The target is an addiction module antidote protein from Gammaproteobacteria.

Target sequence: MTIRNVRHTHTEMLKDLNVAAEYLNEALEGDDPAVVLMALRNIAEAQEDGISGLAERASLGRESMYKMLSSSGNPKLSSFVKLMHGLGLKIQVQPDAAHASR

Starting antibody Fv, with its heavy (H:) and light (L:) chains each numbered sequentially: VH: QVQLVQSGAEVKKPGSSVKVSCKASGGTLDGDAVSWVRQAPGQGLEYLGYIDPDYDIIRYNQKFKGRVTITADKSTSTAYMELSSLRSEDTAVYYCARHPVFSLHAFYDYYWGQGTMVTVSS VL: DVVMTQSPLSLPVTLGQPASISCRSSQSLVRRSGNSPLYWFQQRPGQSPRRLIYKASNRDSGVPDRFSGSGSGTDFTLKISRVEAEDVGVYYCMQNTMQRWTFGQGTKLEIK

All structures and binding outcomes here are a model's predictions, not laboratory measurements.

## Variant 1: serine in place of H:Tyr111

This mutation in CDR-H3, the heavy chain's third binding loop, ranks about level with the starting design. The tyrosine rests against the target's Ile3, while the much smaller serine finds no lasting partner. That contact seems to contribute little, and the starting design remains the running best.

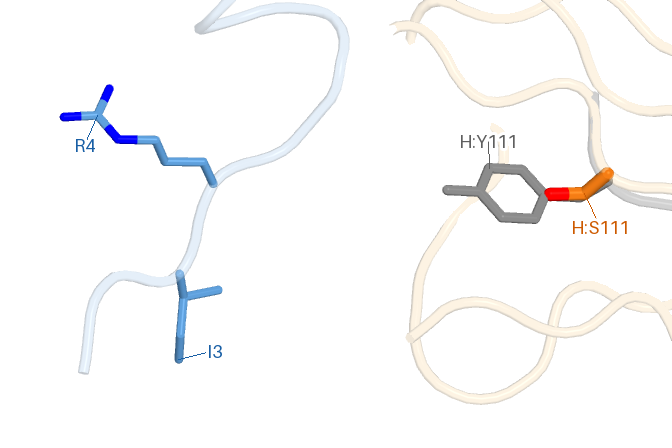
Serine (orange) in place of H:Tyr111 (gray), with target residues Ile3 and Arg4 in blue. Only one of the repeated predictions is pictured each time, with dashes for its possible hydrogen bonds; the description keeps to bonds found in a majority of the models.

## Variant 2: isoleucine in place of H:Leu104

Predicted binding is essentially unchanged by this CDR-H3 mutation. Leucine and isoleucine are hydrophobic isomers that branch at different points, and both lie against the target's Val19 and Tyr23. The patch appears to accept either shape, and leucine stays.

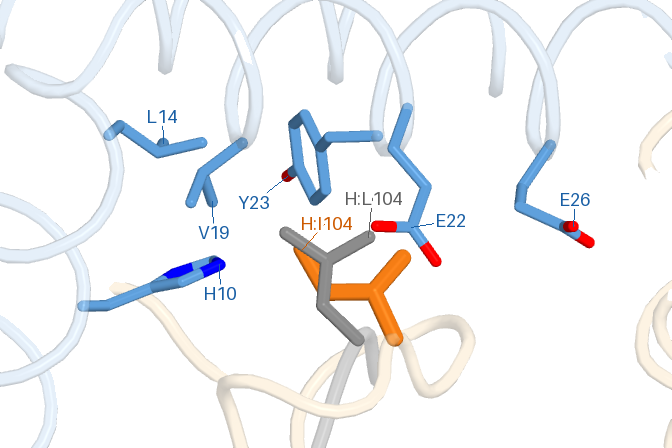
Isoleucine in place of H:Leu104, with target residues including Val19, Glu22 and Tyr23.

## Variant 3: leucine in place of L:Gln99

Making this CDR-L3 position hydrophobic leaves the ranking about where it was. Neither side chain keeps up a contact with the target, which probably explains why the change in polarity matters so little. The mutation is set aside.

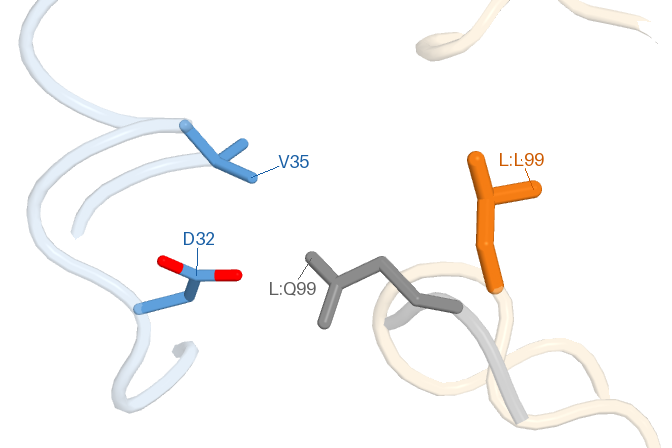
Leucine in place of L:Gln99, with the target's Asp32 and Val35.

## Variant 4: asparagine in place of L:Met98

One position earlier in CDR-L3, this mutation is predicted to strengthen binding, and the variant becomes the running best. Methionine simply leans on the target's Gly30. Asparagine instead sits against the target's Asp31 and hydrogen-bonds to its backbone, while nearby L:Arg100 gains a salt bridge to the same aspartate.

A short polar amide plausibly suits this acidic stretch better than a long hydrophobic chain does. The benefit could come from the hydrogen bond, the neighboring salt bridge or both.

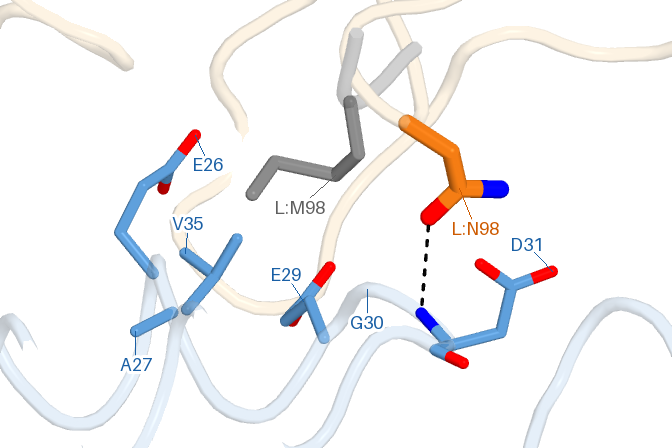
Asparagine in place of L:Met98, with target residues including Glu29, Gly30 and Asp31.

## Variant 5: serine in place of H:Ile57

With this CDR-H2 mutation, the design ranks far below the running best. Isoleucine covers Ala34 and Met38, a hydrophobic patch on a target helix, and serine is probably too small and polar to do that job. The model cannot place the mutated antibody with confidence, so this explanation rests on the original contacts alone. Isoleucine is kept.

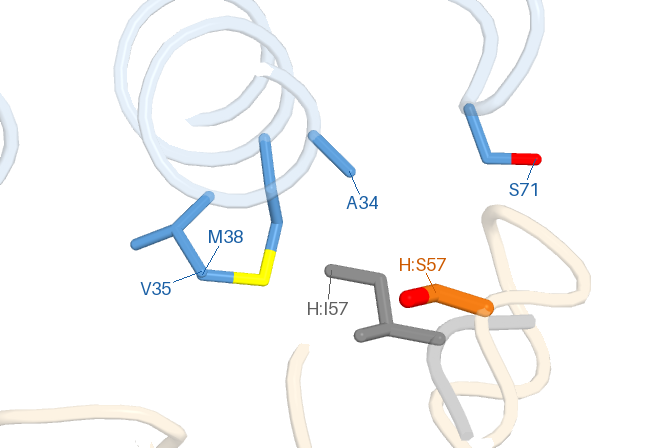
Serine in place of H:Ile57, with the target's Ala34, Val35, Met38 and Ser71.

## Variant 6: valine in place of H:Gly26

Adding a side chain here in CDR-H1 is computed to be roughly neutral. The glycine only grazes the target's Ile3, and valine makes no persistent contact. The position seems too peripheral for extra bulk to help, so glycine remains.

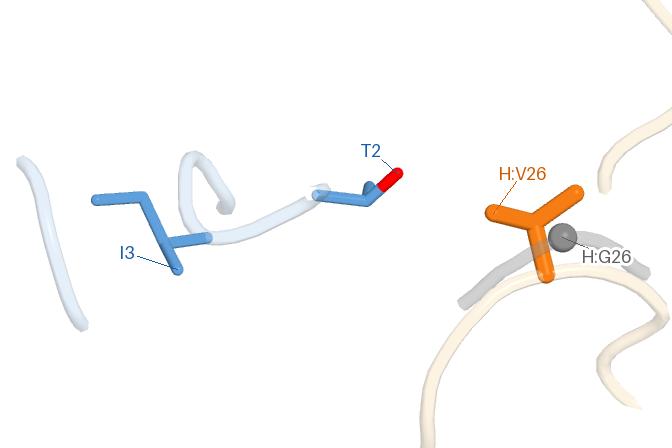
Valine in place of H:Gly26, with the target's Thr2 and Ile3.

## Variant 7: leucine in place of L:Arg31

This CDR-L1 mutation is predicted to weaken binding and is not carried forward. In the running best, the arginine forms salt bridges with the target's Glu26 and Glu29 and hydrogen-bonds to the Glu26 backbone. Leucine still touches Glu29, but its side chain offers neither charge nor hydrogen bonds.

Elsewhere, H:Ser103 gains hydrogen bonding to Glu26, while H:Val101 loses contact with the target's Val35 and L:Asn98 stops packing against Asp31. The likeliest cause of the drop is the removal of a positive charge from beside an acidic surface.

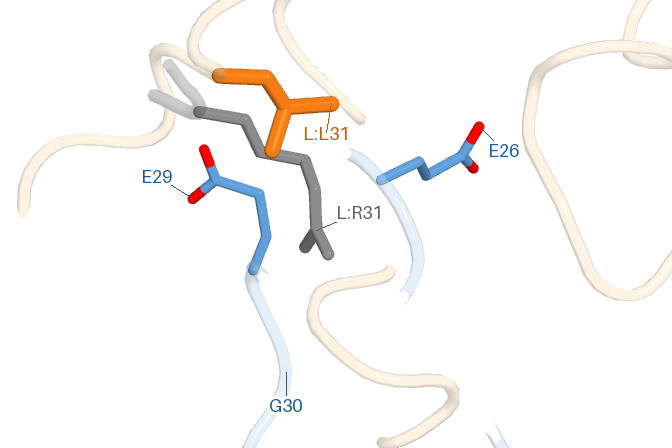
Leucine in place of L:Arg31, with the target's Glu26, Glu29 and Gly30.

## Variant 8: asparagine in place of H:Phe102

The variant with this CDR-H3 mutation ranks alongside the running best. The phenylalanine ring nestles among the target's Tyr23, Glu26, Ala27, Val35 and Met38. Asparagine keeps only Tyr23, adding a hydrogen bond to its backbone. That bond may compensate in part, but the contacts do not really explain how so much packing can be lost at no clear cost. Phenylalanine stays.

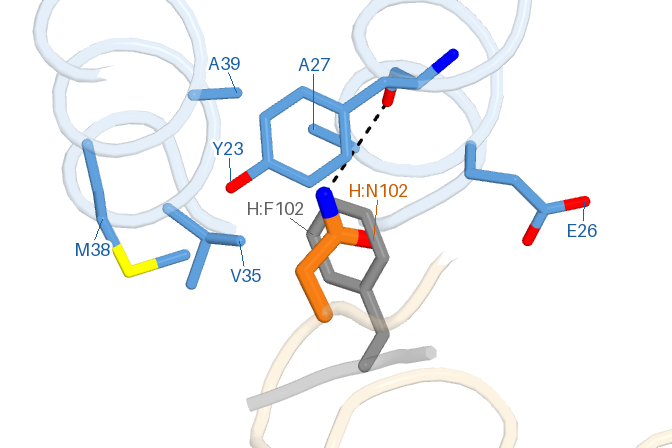
Asparagine in place of H:Phe102, with target residues including Tyr23, Ala27, Val35 and Met38.

## Variant 9: serine in place of L:Arg32

By the model, this CDR-L1 variant is about as likely to bind as the running best, and it is not adopted. The arginine lies against the target's Glu29 and makes a backbone hydrogen bond with it. Serine preserves that bond and also hydrogen-bonds to Glu29 through its hydroxyl. Positive charge appears less important here than next door at L:Arg31.

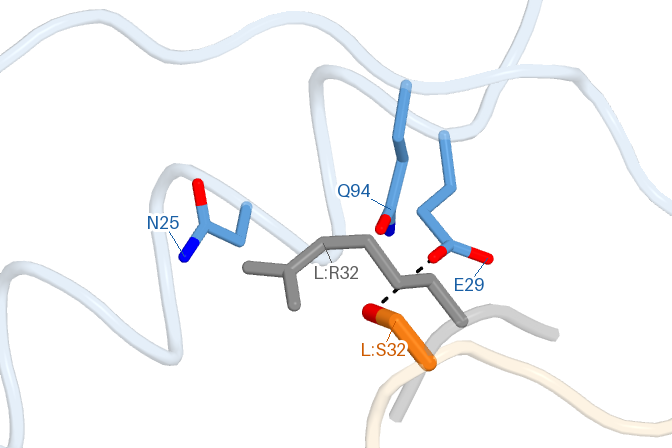
Serine in place of L:Arg32, with the target's Asn25, Glu29 and Gln94.

## Variant 10: methionine in place of H:Arg59

This CDR-H2 mutation is computed to be strongly unfavorable. Arginine forms a salt bridge with Asp32 in a target loop, and with methionine the model finds no reliable binding arrangement. Methionine is also long and flexible but is uncharged, which suggests that the charge pairing is what matters. The running best keeps its arginine.

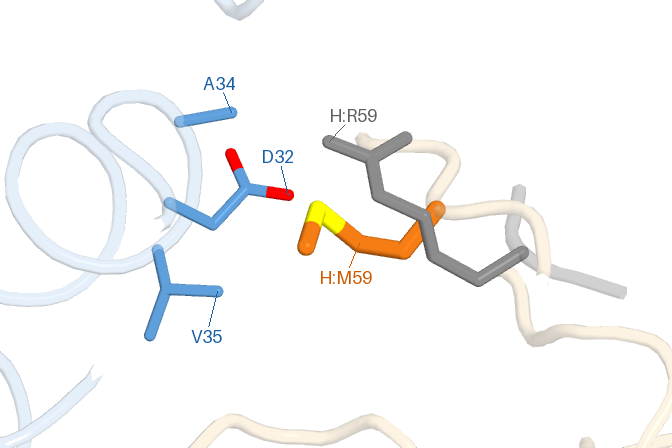
Methionine in place of H:Arg59, with the target's Asp32, Ala34 and Val35.

## Variant 11: isoleucine in place of H:Leu104, revisited

Now tested alongside L:Asn98, this mutation again makes no appreciable difference to the ranking. In this background leucine touches the target's Tyr23, whereas isoleucine also reaches Leu14 and Val19. Touching more residues does not necessarily improve predicted binding, and leucine is retained.

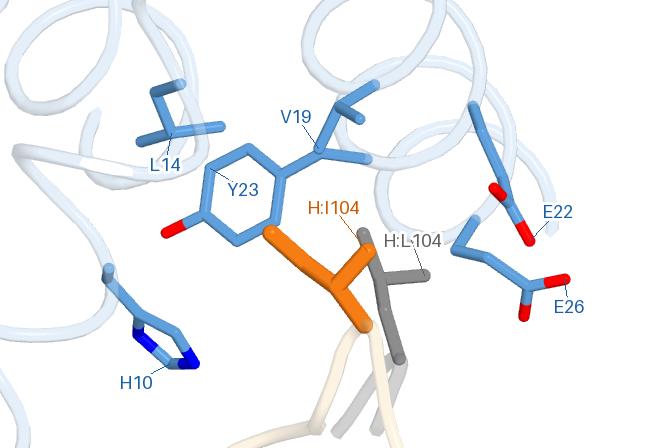
Isoleucine in place of H:Leu104, with target residues including Leu14, Val19 and Tyr23.

## Variant 12: tryptophan in place of L:Arg32

A bulky aromatic at this CDR-L1 position leaves predicted binding much the same, so arginine stays. Tryptophan keeps the packing and backbone hydrogen bond with the target's Glu29 and spreads onto Asn25 and Gln94. Arginine, serine and tryptophan all rank alike here, perhaps because the backbone bond survives with each of them.

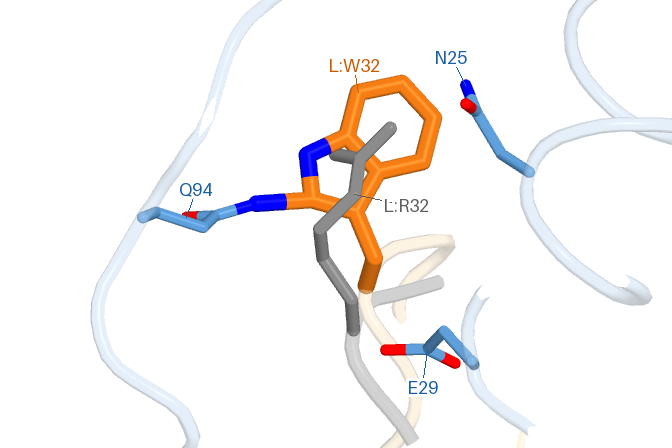
Tryptophan in place of L:Arg32, with the target's Asn25, Glu29 and Gln94.

## Variant 13: leucine in place of H:Tyr55

The model makes this CDR-H2 variant far less likely to bind. Tyrosine lies against the target's Met38 and Arg41, and both methionine and arginine tend to pair well with aromatic rings. Leucine is hydrophobic but lacks the flat face and hydroxyl, so hydrophobicity alone seems insufficient. There is no trustworthy structure of the leucine complex to check this against. Tyrosine is kept.

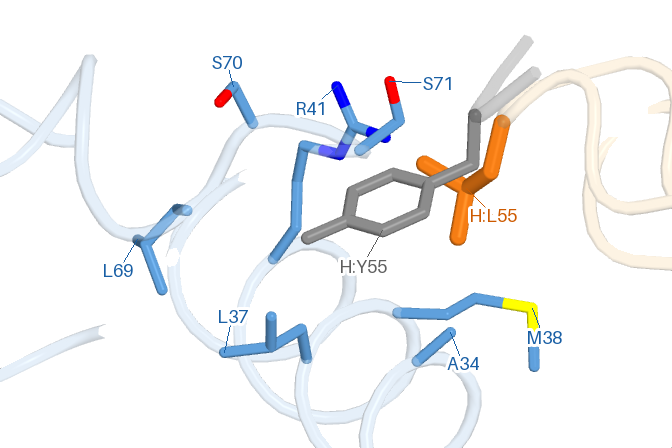
Leucine in place of H:Tyr55, with target residues including Leu37, Met38 and Arg41.

## Variant 14: asparagine in place of H:Tyr108

The ranking hardly moves with this CDR-H3 mutation. Tyrosine contacts the target's Val6 and His10 and hydrogen-bonds to the histidine, while asparagine holds on to neither. The contacts do not explain why the loss is tolerated. The running best is unchanged.

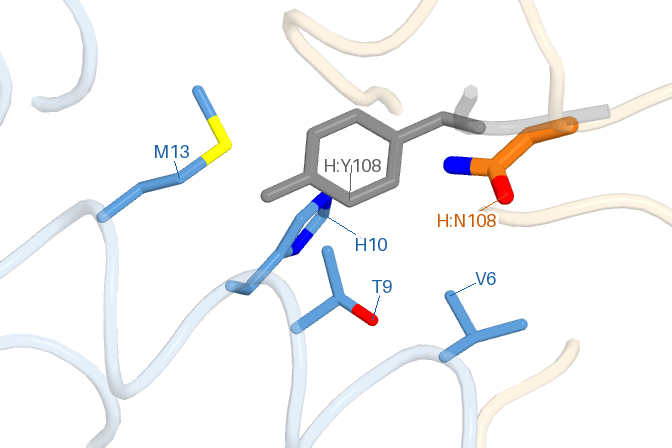
Asparagine in place of H:Tyr108, with the target's Val6, Thr9, His10 and Met13.

## Variant 15: phenylalanine in place of H:His105

This CDR-H3 variant ranks far higher and becomes the running best, with L:Asn98 carried along. Histidine touches only the target's Met13, whereas phenylalanine fits against His10, Met13 and Tyr23. A larger, nonpolar ring probably fills the space among these side chains better, without burying polar nitrogens.

The surroundings shift too. H:Asp32 gains a salt bridge to the target's Arg4, H:Phe102 reaches Ala39, and H:Ser103 makes a backbone hydrogen bond with Glu26. Meanwhile H:Val101 loses the target's Val35, and L:Asn98 loses its hydrogen bond to Asp31. Some of the gain may therefore lie beyond the ring itself.

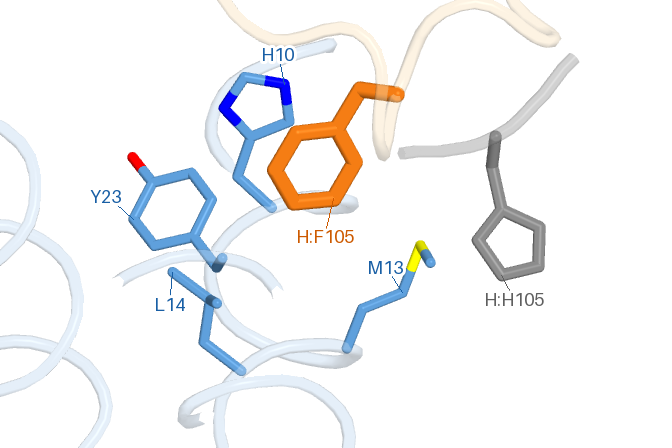
Phenylalanine in place of H:His105, with the target's His10, Met13, Leu14 and Tyr23.

## Variant 16: leucine in place of H:Val101

Lengthening this CDR-H3 side chain is computed to be favorable, and the mutation joins the running best. Valine reaches only the target's Met38, while leucine spans both Val35 and Met38. The extra carbon seems to cover this hydrophobic helix face more fully, although H:Phe102 gives up its contact with the target's Ala39.

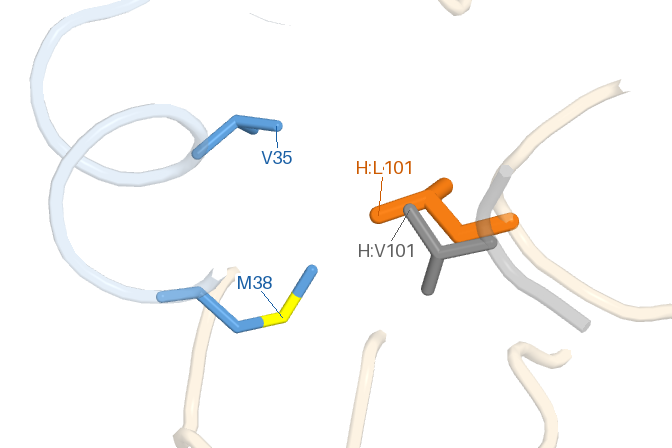
Leucine in place of H:Val101, with the target's Val35 and Met38.

## What this target wants from a binder

The best design overall is variant 16, with asparagine in place of L:Met98, phenylalanine in place of H:His105 and leucine in place of H:Val101. It ranks far above the start, and the model is moderately confident in its interface.

Final sequence: VH: QVQLVQSGAEVKKPGSSVKVSCKASGGTLDGDAVSWVRQAPGQGLEYLGYIDPDYDIIRYNQKFKGRVTITADKSTSTAYMELSSLRSEDTAVYYCARHPLFSLFAFYDYYWGQGTMVTVSS VL: DVVMTQSPLSLPVTLGQPASISCRSSQSLVRRSGNSPLYWFQQRPGQSPRRLIYKASNRDSGVPDRFSGSGSGTDFTLKISRVEAEDVGVYYCMQNTNQRWTFGQGTKLEIK

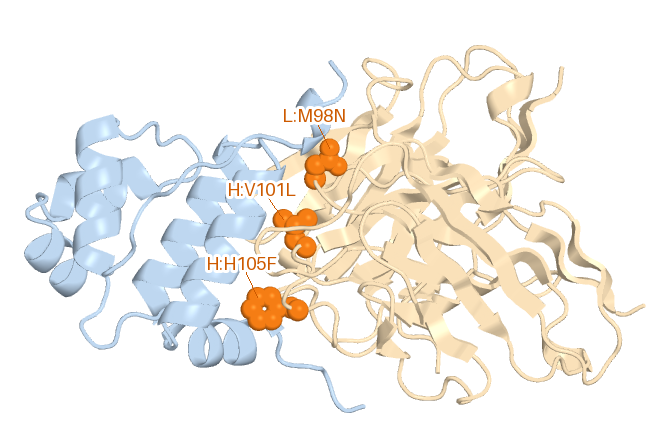
The whole final complex, with the target in pale blue, the binder in pale orange, and the side chains of H:Leu101, H:Phe105 and L:Asn98 as orange spheres.

The predictions favor a binder that covers the target helix around Ala34, Val35 and Met38, using the aromatic H:Tyr55 and the aliphatic H:Ile57 and H:Leu101. They also favor a nonpolar ring, H:Phe105, against the target's His10, Met13 and Tyr23.

Along the target's acidic stretch, the preference is for positive or polar partners: H:Arg59 for Asp32, L:Arg31 near Glu26 and Glu29, and L:Asn98 near Gly30. The reasons for the light-chain preferences are less certain, because the earlier salt bridges and hydrogen bonds of those residues are absent from the final model.

L:Arg32 accepts very different side chains, and H:Phe102, H:Tyr108 and H:Tyr111 each tolerate a smaller polar residue in the backgrounds tested. The mutations to avoid, by these predictions, are those that remove the charge from H:Arg59 or L:Arg31, take the ring from H:Tyr55, or make H:Ile57 small and polar.